Interviewer: A methionine on one helix of the target, a plant serine/threonine-protein phosphatase, meets both CDR2 and CDR3 of a nanobody.

The target is: MKKIFGAKKSKDAIQDATSQINKRGESVDEKIKAMDEELERYKEQIRKARPGPSQEAIKARALRLLKHRRLYEEQRNMLKDAKQAMSAMKAANKEMSSRG

The starting nanobody is: QVQLQESGGGLVQAGGSLRLSCAASGSSISKYNMGWYRQAPGKQRELVAVIVFLFTGYADSVKGRFTISRDNAKNTVYLQMDSLRPEDTAVYYCNAQRFSSPDENYWGQGTQVTVSS

Predicted structure:
């Protein structure tokens, strides 16, 4: 079956919202990856440090990064829910398109 | 169980503006994905604007001219329509789809928008 590329084809509202959700998801995933790489470096520094004020300072920095990462994790979860909502709307619209 | 009632339609000159309202009752709109659809005579119903969580989406034909918004305190969804064109002439319908049960779809009765050239 041959699909006519570009003819009368325009982005609908669901595609528009989905594109924004996907773009945001890629940005969030990149940030989480970067934070995970930094957390691995902190874990190594903590493992090598002697107990004391220096080690506690490194732990405090790692904890702040973990709290920051949690905010991005919450965004990622919300984006997953938004994607599911868009899929459901698309399915519902396809069912309605068979009626005038 | 949500009931939807559209208002704000009418006859407007090309280039003009209208604001449609969709008043909801029976349940909070905060539980729903909200959308505006339109149907011109002889055409299939088209989704023109949607609001889901923090995200909005628009059909290319209306992007930059139409704005969907909601006011949870008034339990109302709006469609601000600017720079109206004759091809925007249609019956406009408000739709609510439940987050937790996507097969729960509710529709208003529609409001006519007529754009004269």
């Amino acid at each position: 079956m041959k699909k006519i590329f570009g003819a009368k084809k325009s982005k609908d509202a669901i595609q528009d919202a989905t594109s924004q959700i996907n773009k945001r998801g890629e940005s969030v995933d990149e940030k989480i990856k970067a934070m995970d790489e930094e957390l691995e470096r902190y874990k190594e520094q903590i493992r090598k440090a002697r107990p004391g004020p220096s080690q506690e300072a490194i732990k405090a920095r790692a904890l702040r990064l973990l709290k920051h990462r949690r905010l991005y994790e919450e965004q990622r979860n919300m984006l997953k829910d938004a994607k599911q909502a868009m899929s459901a709307m698309k399915a519902a619209n396809k069912e309605m398109s068979s009626r005038g | 169980q949500v009931q939807l009632q559209e208002s704000g339609g009418g006859l407007v000159q090309a280039g003009g503006s209208l604001r449609l309202s969709c008043a909801a009752s029976g349940s909070s709109i905060s539980k729903y994905n909200m959308g505006w659809y339109r149907q011109a005579p002889g055409k299939q119903r088209e989704l023109v604007a949607v609001i889901v969580f923090l995200f909005t989406g628009y059909a290319d034909s209306v992007k930059g001219r139409f704005t969907i918004s909601r006011d949870n305190a008034k339990n109302t969804v709006y469609l601000q329509m600017d720079s109206l064109r004759p091809e925007d002439t249609a019956v406009y319908y408000c739709n609510a789809q439940r987050f937790s049960s996507p097969d729960e779809n509710y529709w208003g009765q529609g409001t006519q928008v007529t754009v004269s050239s």

With each chain numbered sequentially, what surrounds that methionine?

Designer: It is Met89, and it lies against the binder's Val50 and Gln97. Nearby, the binder's Phe53 and Phe55 cover more helical surface, while the backbone of Thr56 and Tyr58 hydrogen-bonds to target Gln20 and Asp16. All structures and binding effects here are model predictions, and experiments might disagree. Each mutant builds on the template, the best design so far.

Interviewer: Is G57L/Q97M tolerated without loss of affinity?

Designer: No, predicted affinity falls sharply, and no reliable complex emerges. Gly57 in CDR2 grazes target Ala13, Asp16 and Ala17, so leucine may lack room there. But Gln97's contact with Met89 is also at stake, and either swap could be responsible.

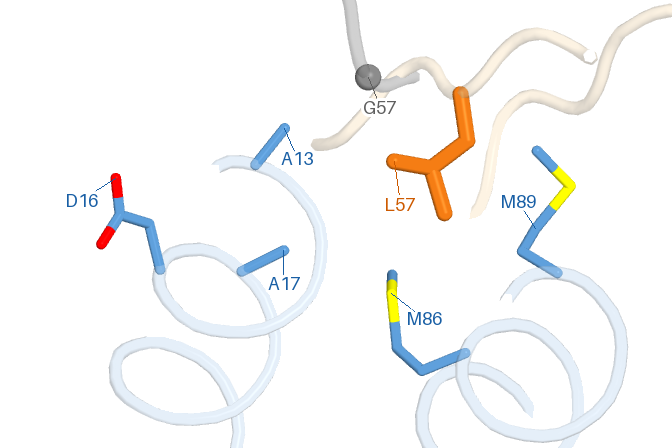
G57L, with the old residue gray and the new orange, near target Ala13, Asp16 and Ala17 in blue. Here and below, any dashes link polar atoms that lie close in one sampled model; the text goes by what most predictions agree on, which may be fewer bonds.

Interviewer: Is N33R/G57R/Q97F/P102M a tighter or looser binder than the template?

Designer: Much looser, by prediction. Asn33 in CDR1 and Gln97 both border target Met89, and Pro102 rests on target Ala88. All four replacements are bulkier, which suggests crowding, though their placement is too uncertain to tell.

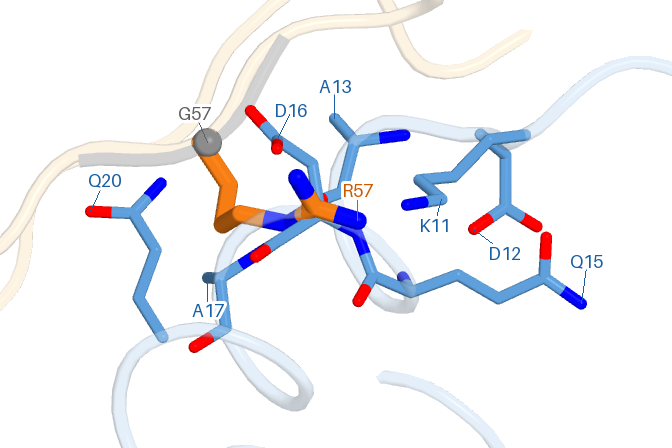
G57R with target Ala13, Asp16, Ala17 and Gln20.

Interviewer: Would V50M/Y58W/A59W/Q97Y be expected to raise or lower binding?

Designer: Lower it greatly, with no dependable pose remaining. Val50 fits between target Ala13 and Met89, and Ala59 skims target Lys11 through Ala13. Larger side chains here could hold the surfaces apart.

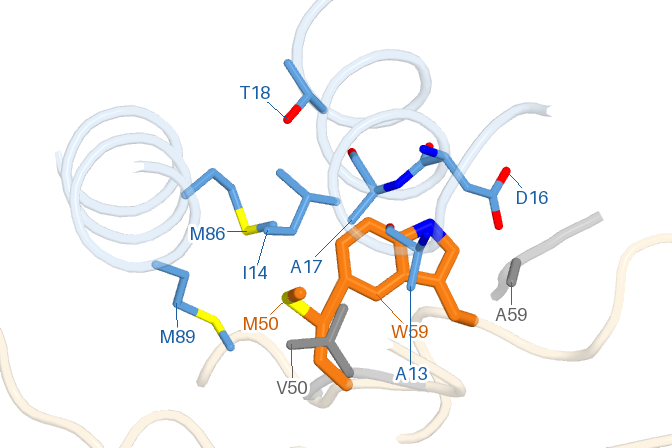
A59W and V50M with target Ala13, Ile14, Met86 and Met89.

Interviewer: Does S100N weaken the interaction?

Designer: No, the modelled interaction is essentially unaffected, so the template stays. Ser100 in CDR3 has no lasting partner. The longer asparagine just reaches target Gln84, while Pro102 loses its packing against target Ala88.

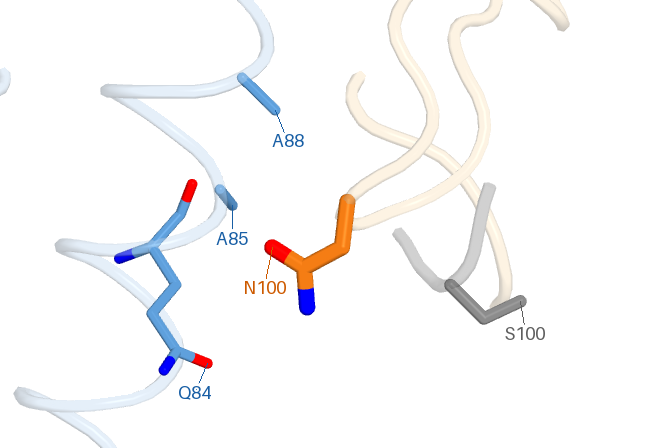
S100N with target Gln84, Ala85 and Ala88.

Interviewer: Weaker or stronger: the binder with F55L/G57R/Y58F/Q97W?

Designer: Far weaker in the prediction, which cannot place it securely. Phe55 spans target Gln20 and Ile21 on one helix and Met78 and Leu79 on the other. Leucine may fill that space poorly, although the added bulk at 57 and 97 is equally suspect.

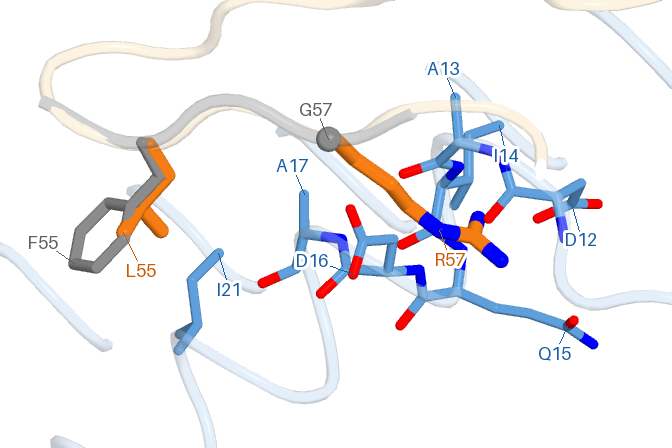
F55L and G57R with target Ala13, Asp16, Ala17 and Ile21.

Interviewer: Can the binder take V50W/F53L and keep its affinity?

Designer: No, computed affinity drops steeply and the pose becomes uncertain. Tryptophan may be too large for valine's place beside Met89, and leucine removes the ring lying on target Met78, Asp81 and Ala82. The two effects cannot be separated.

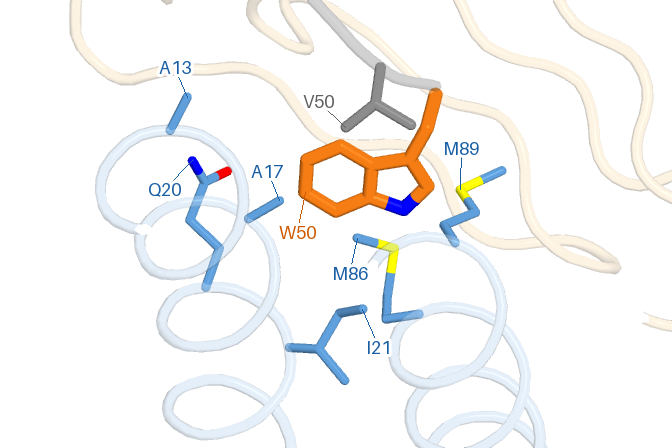
V50W with target Ala13, Met86 and Met89.

Interviewer: Does F53W/T56S/G57R/A59S bind more tightly or more loosely?

Designer: Far more loosely, the model predicts, without a trustworthy arrangement. Position 57 sits between the two binder residues whose backbone bonds to the target helix, so an arginine might disrupt that close approach. The other CDR2 swaps may contribute too.

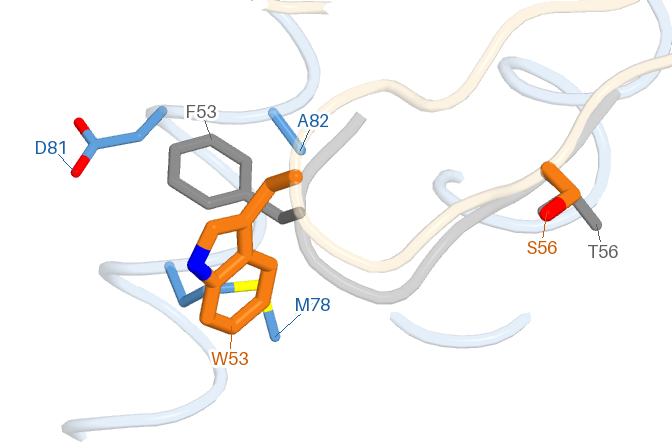
F53W and T56S with target Met78, Asp81 and Ala82.

Interviewer: Should F53Y/F99R/S100N/P102A raise or lower binding?

Designer: Raise it, as predicted here, and this mutant becomes the template. Tyr53 keeps the ring contacts with target Met78, Asp81 and Ala82. Asn100 now lies against target Gln84 and hydrogen-bonds to the backbone of Ala85. Ala102 meets target Ala91 and Ala92, where proline met Ala88. Arg99, like the phenylalanine before it, has no steady partner.

CDR3 seems to settle better along the helix, but no single swap earns the credit, and S100N alone is about neutral.

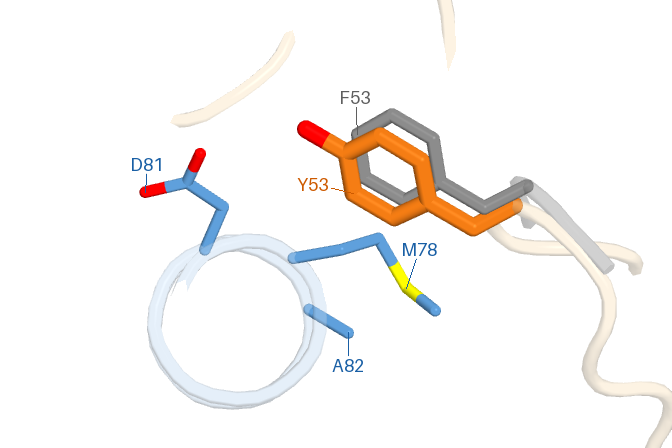
F53Y with target Met78, Asp81 and Ala82.

Interviewer: Does R99K weaken the binder's hold?

Designer: No, predicted binding is about the same, and Arg99 stays. Neither side chain holds a stable target contact, though Ala102 gains packing against target Ala88. Both are long and positively charged, which may explain the tolerance.

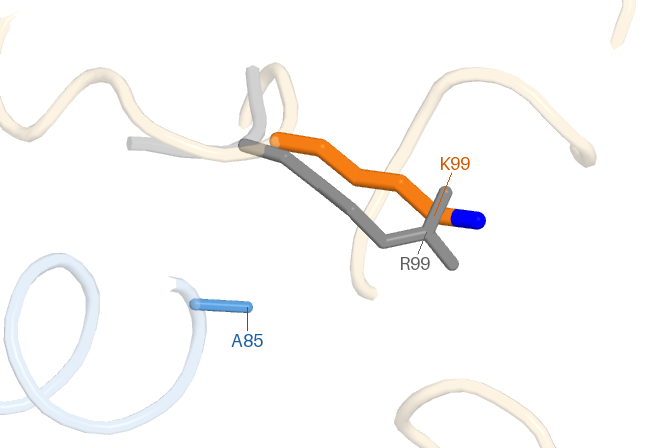
R99K with target Ala85.

Interviewer: Weaker or stronger with F55L/S101R?

Designer: Much weaker in the model, with no convincing pose. In this template Phe55 contacts target Gln20, Ile21, Arg24, Met78 and Leu79, a broad patch for leucine to cover. Ser101 only brushes target Ala88, where arginine might not fit. Either could explain the loss.

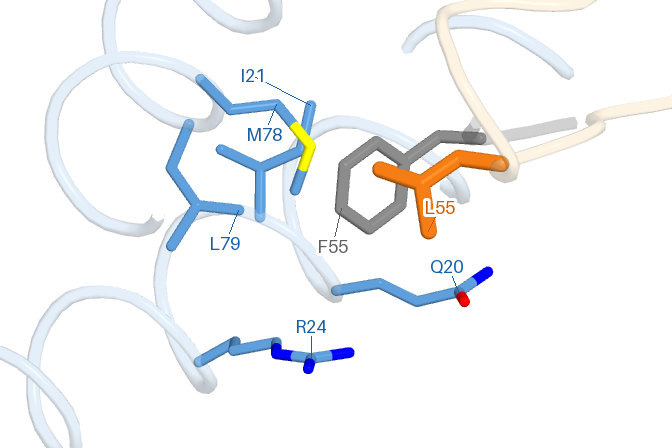
F55L with target Gln20, Ile21, Arg24, Met78 and Leu79.

Interviewer: Is affinity preserved with R98G/N105I?

Designer: Yes, and predicted affinity even improves, so both swaps join the template. Position 98 has no regular target contact before or after. Asn105 grazes target Ala92, and isoleucine lightly touches Met96 as well. A nonpolar side chain plausibly suits those neighbours, and glycine may let CDR3 relax, but such faint contacts do not fully explain the gain.

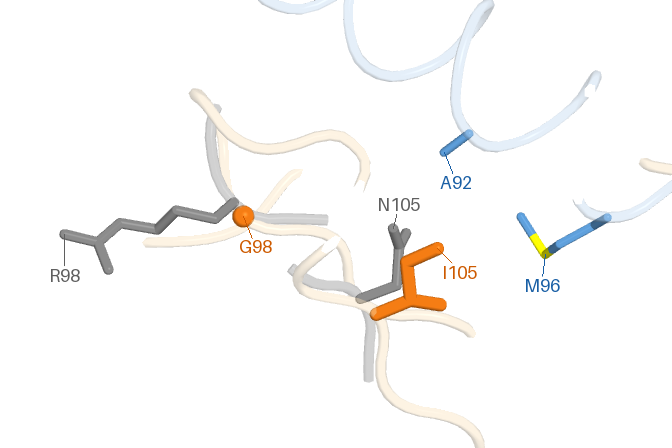
N105I and R98G with target Ala92 and Met96.

Interviewer: Is F55Y/G57L/Y58F/S101T tighter or looser than that template?

Designer: Far looser by prediction, with no settled binding mode. Phe55 here sits among target Ile21, Met78, Leu79 and Ala82, all nonpolar, where a tyrosine hydroxyl might go unsatisfied. Leucine at 57 again risks crowding.

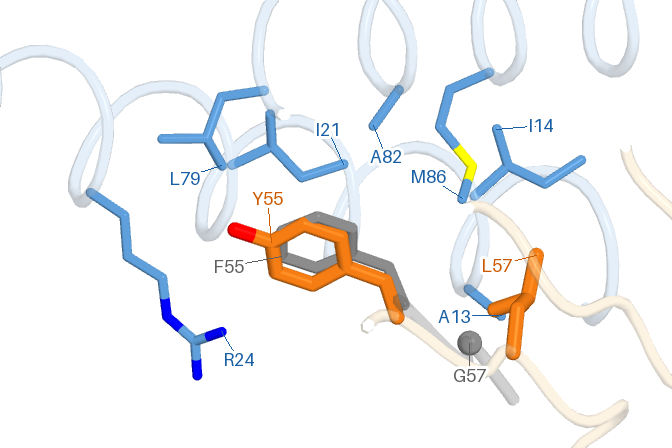
F55Y and G57L with target Ala13, Ile21, Leu79 and Ala82.

Interviewer: Would you expect G57V/S101N to raise or lower binding?

Designer: Lower it, most likely by a lot, and the predicted pose is unreliable. Both original residues make only light contacts, but a light contact need not mean spare room. Every mutant replacing Gly57 fares badly, so I suspect valine collides with the target helix around Ala13 and Ala17, although Gly57 never changes alone.

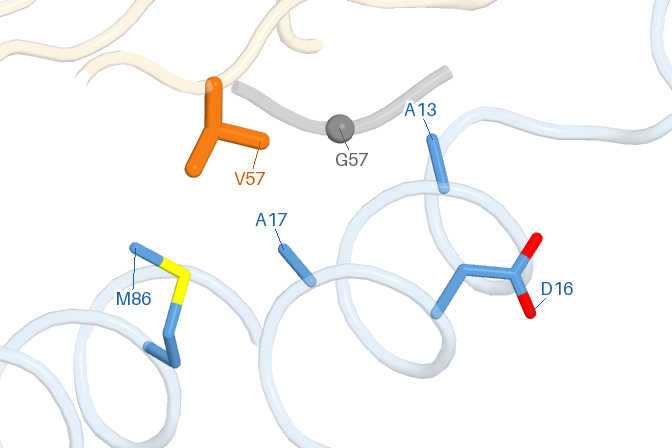
G57V with target Ala13, Asp16, Ala17 and Met86.

Interviewer: Does F55Y/G57N/Y58F/S101I weaken the interaction?

Designer: Yes, severely in the prediction, leaving no dependable contacts to read. Polar asparagine offers no rescue at 57, which fits a problem of size or backbone shape. The accompanying swaps, especially at Phe55, keep that an inference.

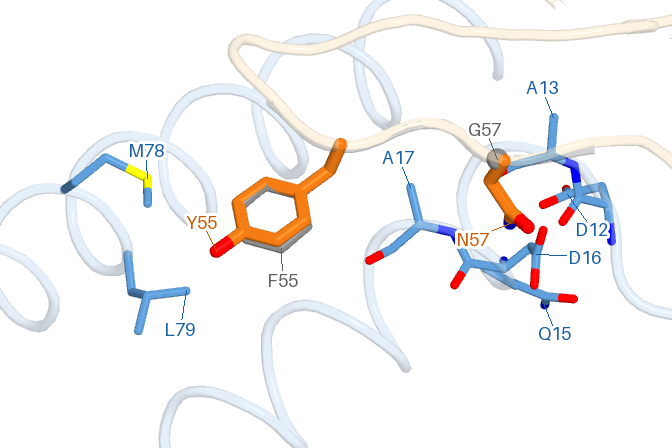
F55Y and G57N with target Asp16, Ala17, Met78 and Leu79.

Interviewer: Weaker or stronger: Y53G on its own?

Designer: Weaker, as modelled, so Tyr53 stays. Its ring rests on target Asp81 and Ala82, whereas glycine keeps no lasting contact. The binder's Leu54 picks up target Met78, apparently too little to compensate. This single swap suggests the ring matters, though glycine could also loosen the loop.

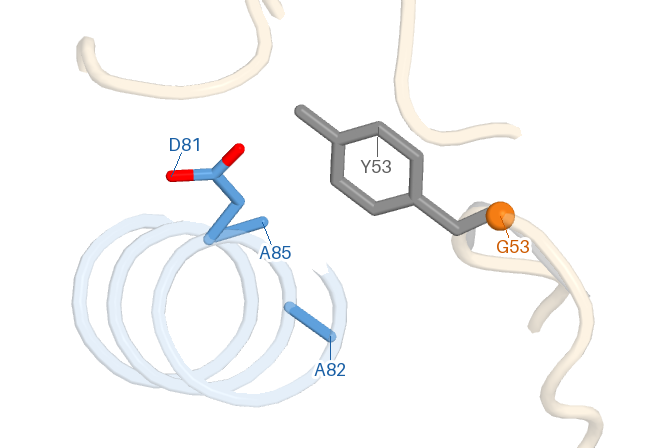
Y53G with target Asp81, Ala82 and Ala85.

Interviewer: Is R99E/N100S tolerated without a cost in affinity?

Designer: No, predicted affinity declines. Arg99 skims target Ala85 and Ala88, while glutamate reaches only Ala85, and serine gives up asparagine's touch on target Gln84. Ala102 also loses target Ala91, though Phe55 gains Gln20. A negative charge may be unwelcome near target Asp81, but either swap could matter.

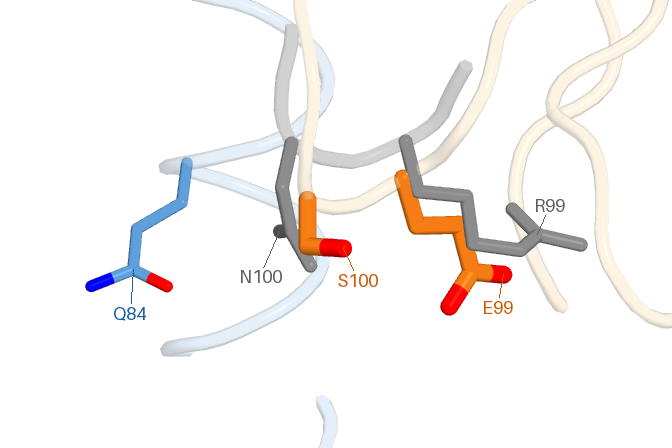
R99E and N100S with target Gln84.

Interviewer: Does N33A make a tighter or a looser binder?

Designer: Tighter, by prediction, and it is kept. Asn33 presses against target Met89, while alanine only brushes Ala85, Met86 and Met89. Other binder residues gain packing: Leu47 on target Met89, Val50 on Met86 and Tyr37 on Asn93. In exchange, Phe55 loses target Ala82, Lys63 its packing on Asp16, and Gln97 a hydrogen bond to the Ala88 backbone. Removing a polar group beside the methionines may let the surrounding surfaces close together.

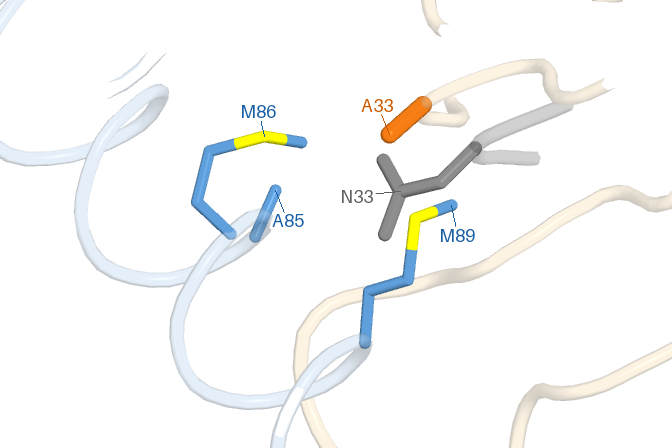
N33A with target Ala85, Met86 and Met89.

Interviewer: Which design comes out best overall?

Designer: The one carrying N33A/F53Y/R98G/F99R/S100N/P102A/N105I. It is predicted to bind far better than the start, with a confidently modelled interface.

Its sequence is: QVQLQESGGGLVQAGGSLRLSCAASGSSISKYAMGWYRQAPGKQRELVAVIVYLFTGYADSVKGRFTISRDNAKNTVYLQMDSLRPEDTAVYYCNAQGRNSADEIYWGQGTQVTVSS

In this complex, target Asp81 forms a hydrogen bond with Tyr53 and a salt bridge with Arg99, neither evident when those swaps first appear. Ser101 lies against target Ala88, Ala91 and Ala92.

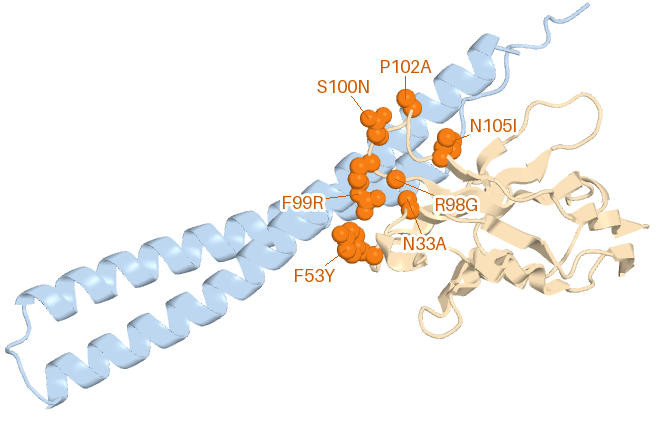
The final complex, with the target pale blue, the binder pale orange and side chains that differ from the start as orange spheres.

Interviewer: So what does this target want from a binder?

Designer: The predictions favor a close, largely nonpolar fit across its helices. In CDR2, that means phenylalanine at 55 bridging them, an aromatic ring at 53, and compact valines at 50 and 52 against the target's methionines. Glycine at 57 appears to leave room for the backbone hydrogen bonds on either side. The framework supplies further contacts through Tyr37, Leu47, Asp60, Lys63 and Trp107.

They also favor a small alanine at 33 and a CDR3 that keeps Gln97, carries a positive side chain at 99 near target Asp81, and combines Gly98, Asn100, Ala102 and Ile105, whose individual contributions remain unresolved.

They disfavor stripping away the ring at 53. With less certainty, because these swaps come in groups, they also disfavor any side chain at 57, replacing Phe55, added bulk at 50, 97 or 101, and a negative charge at 99.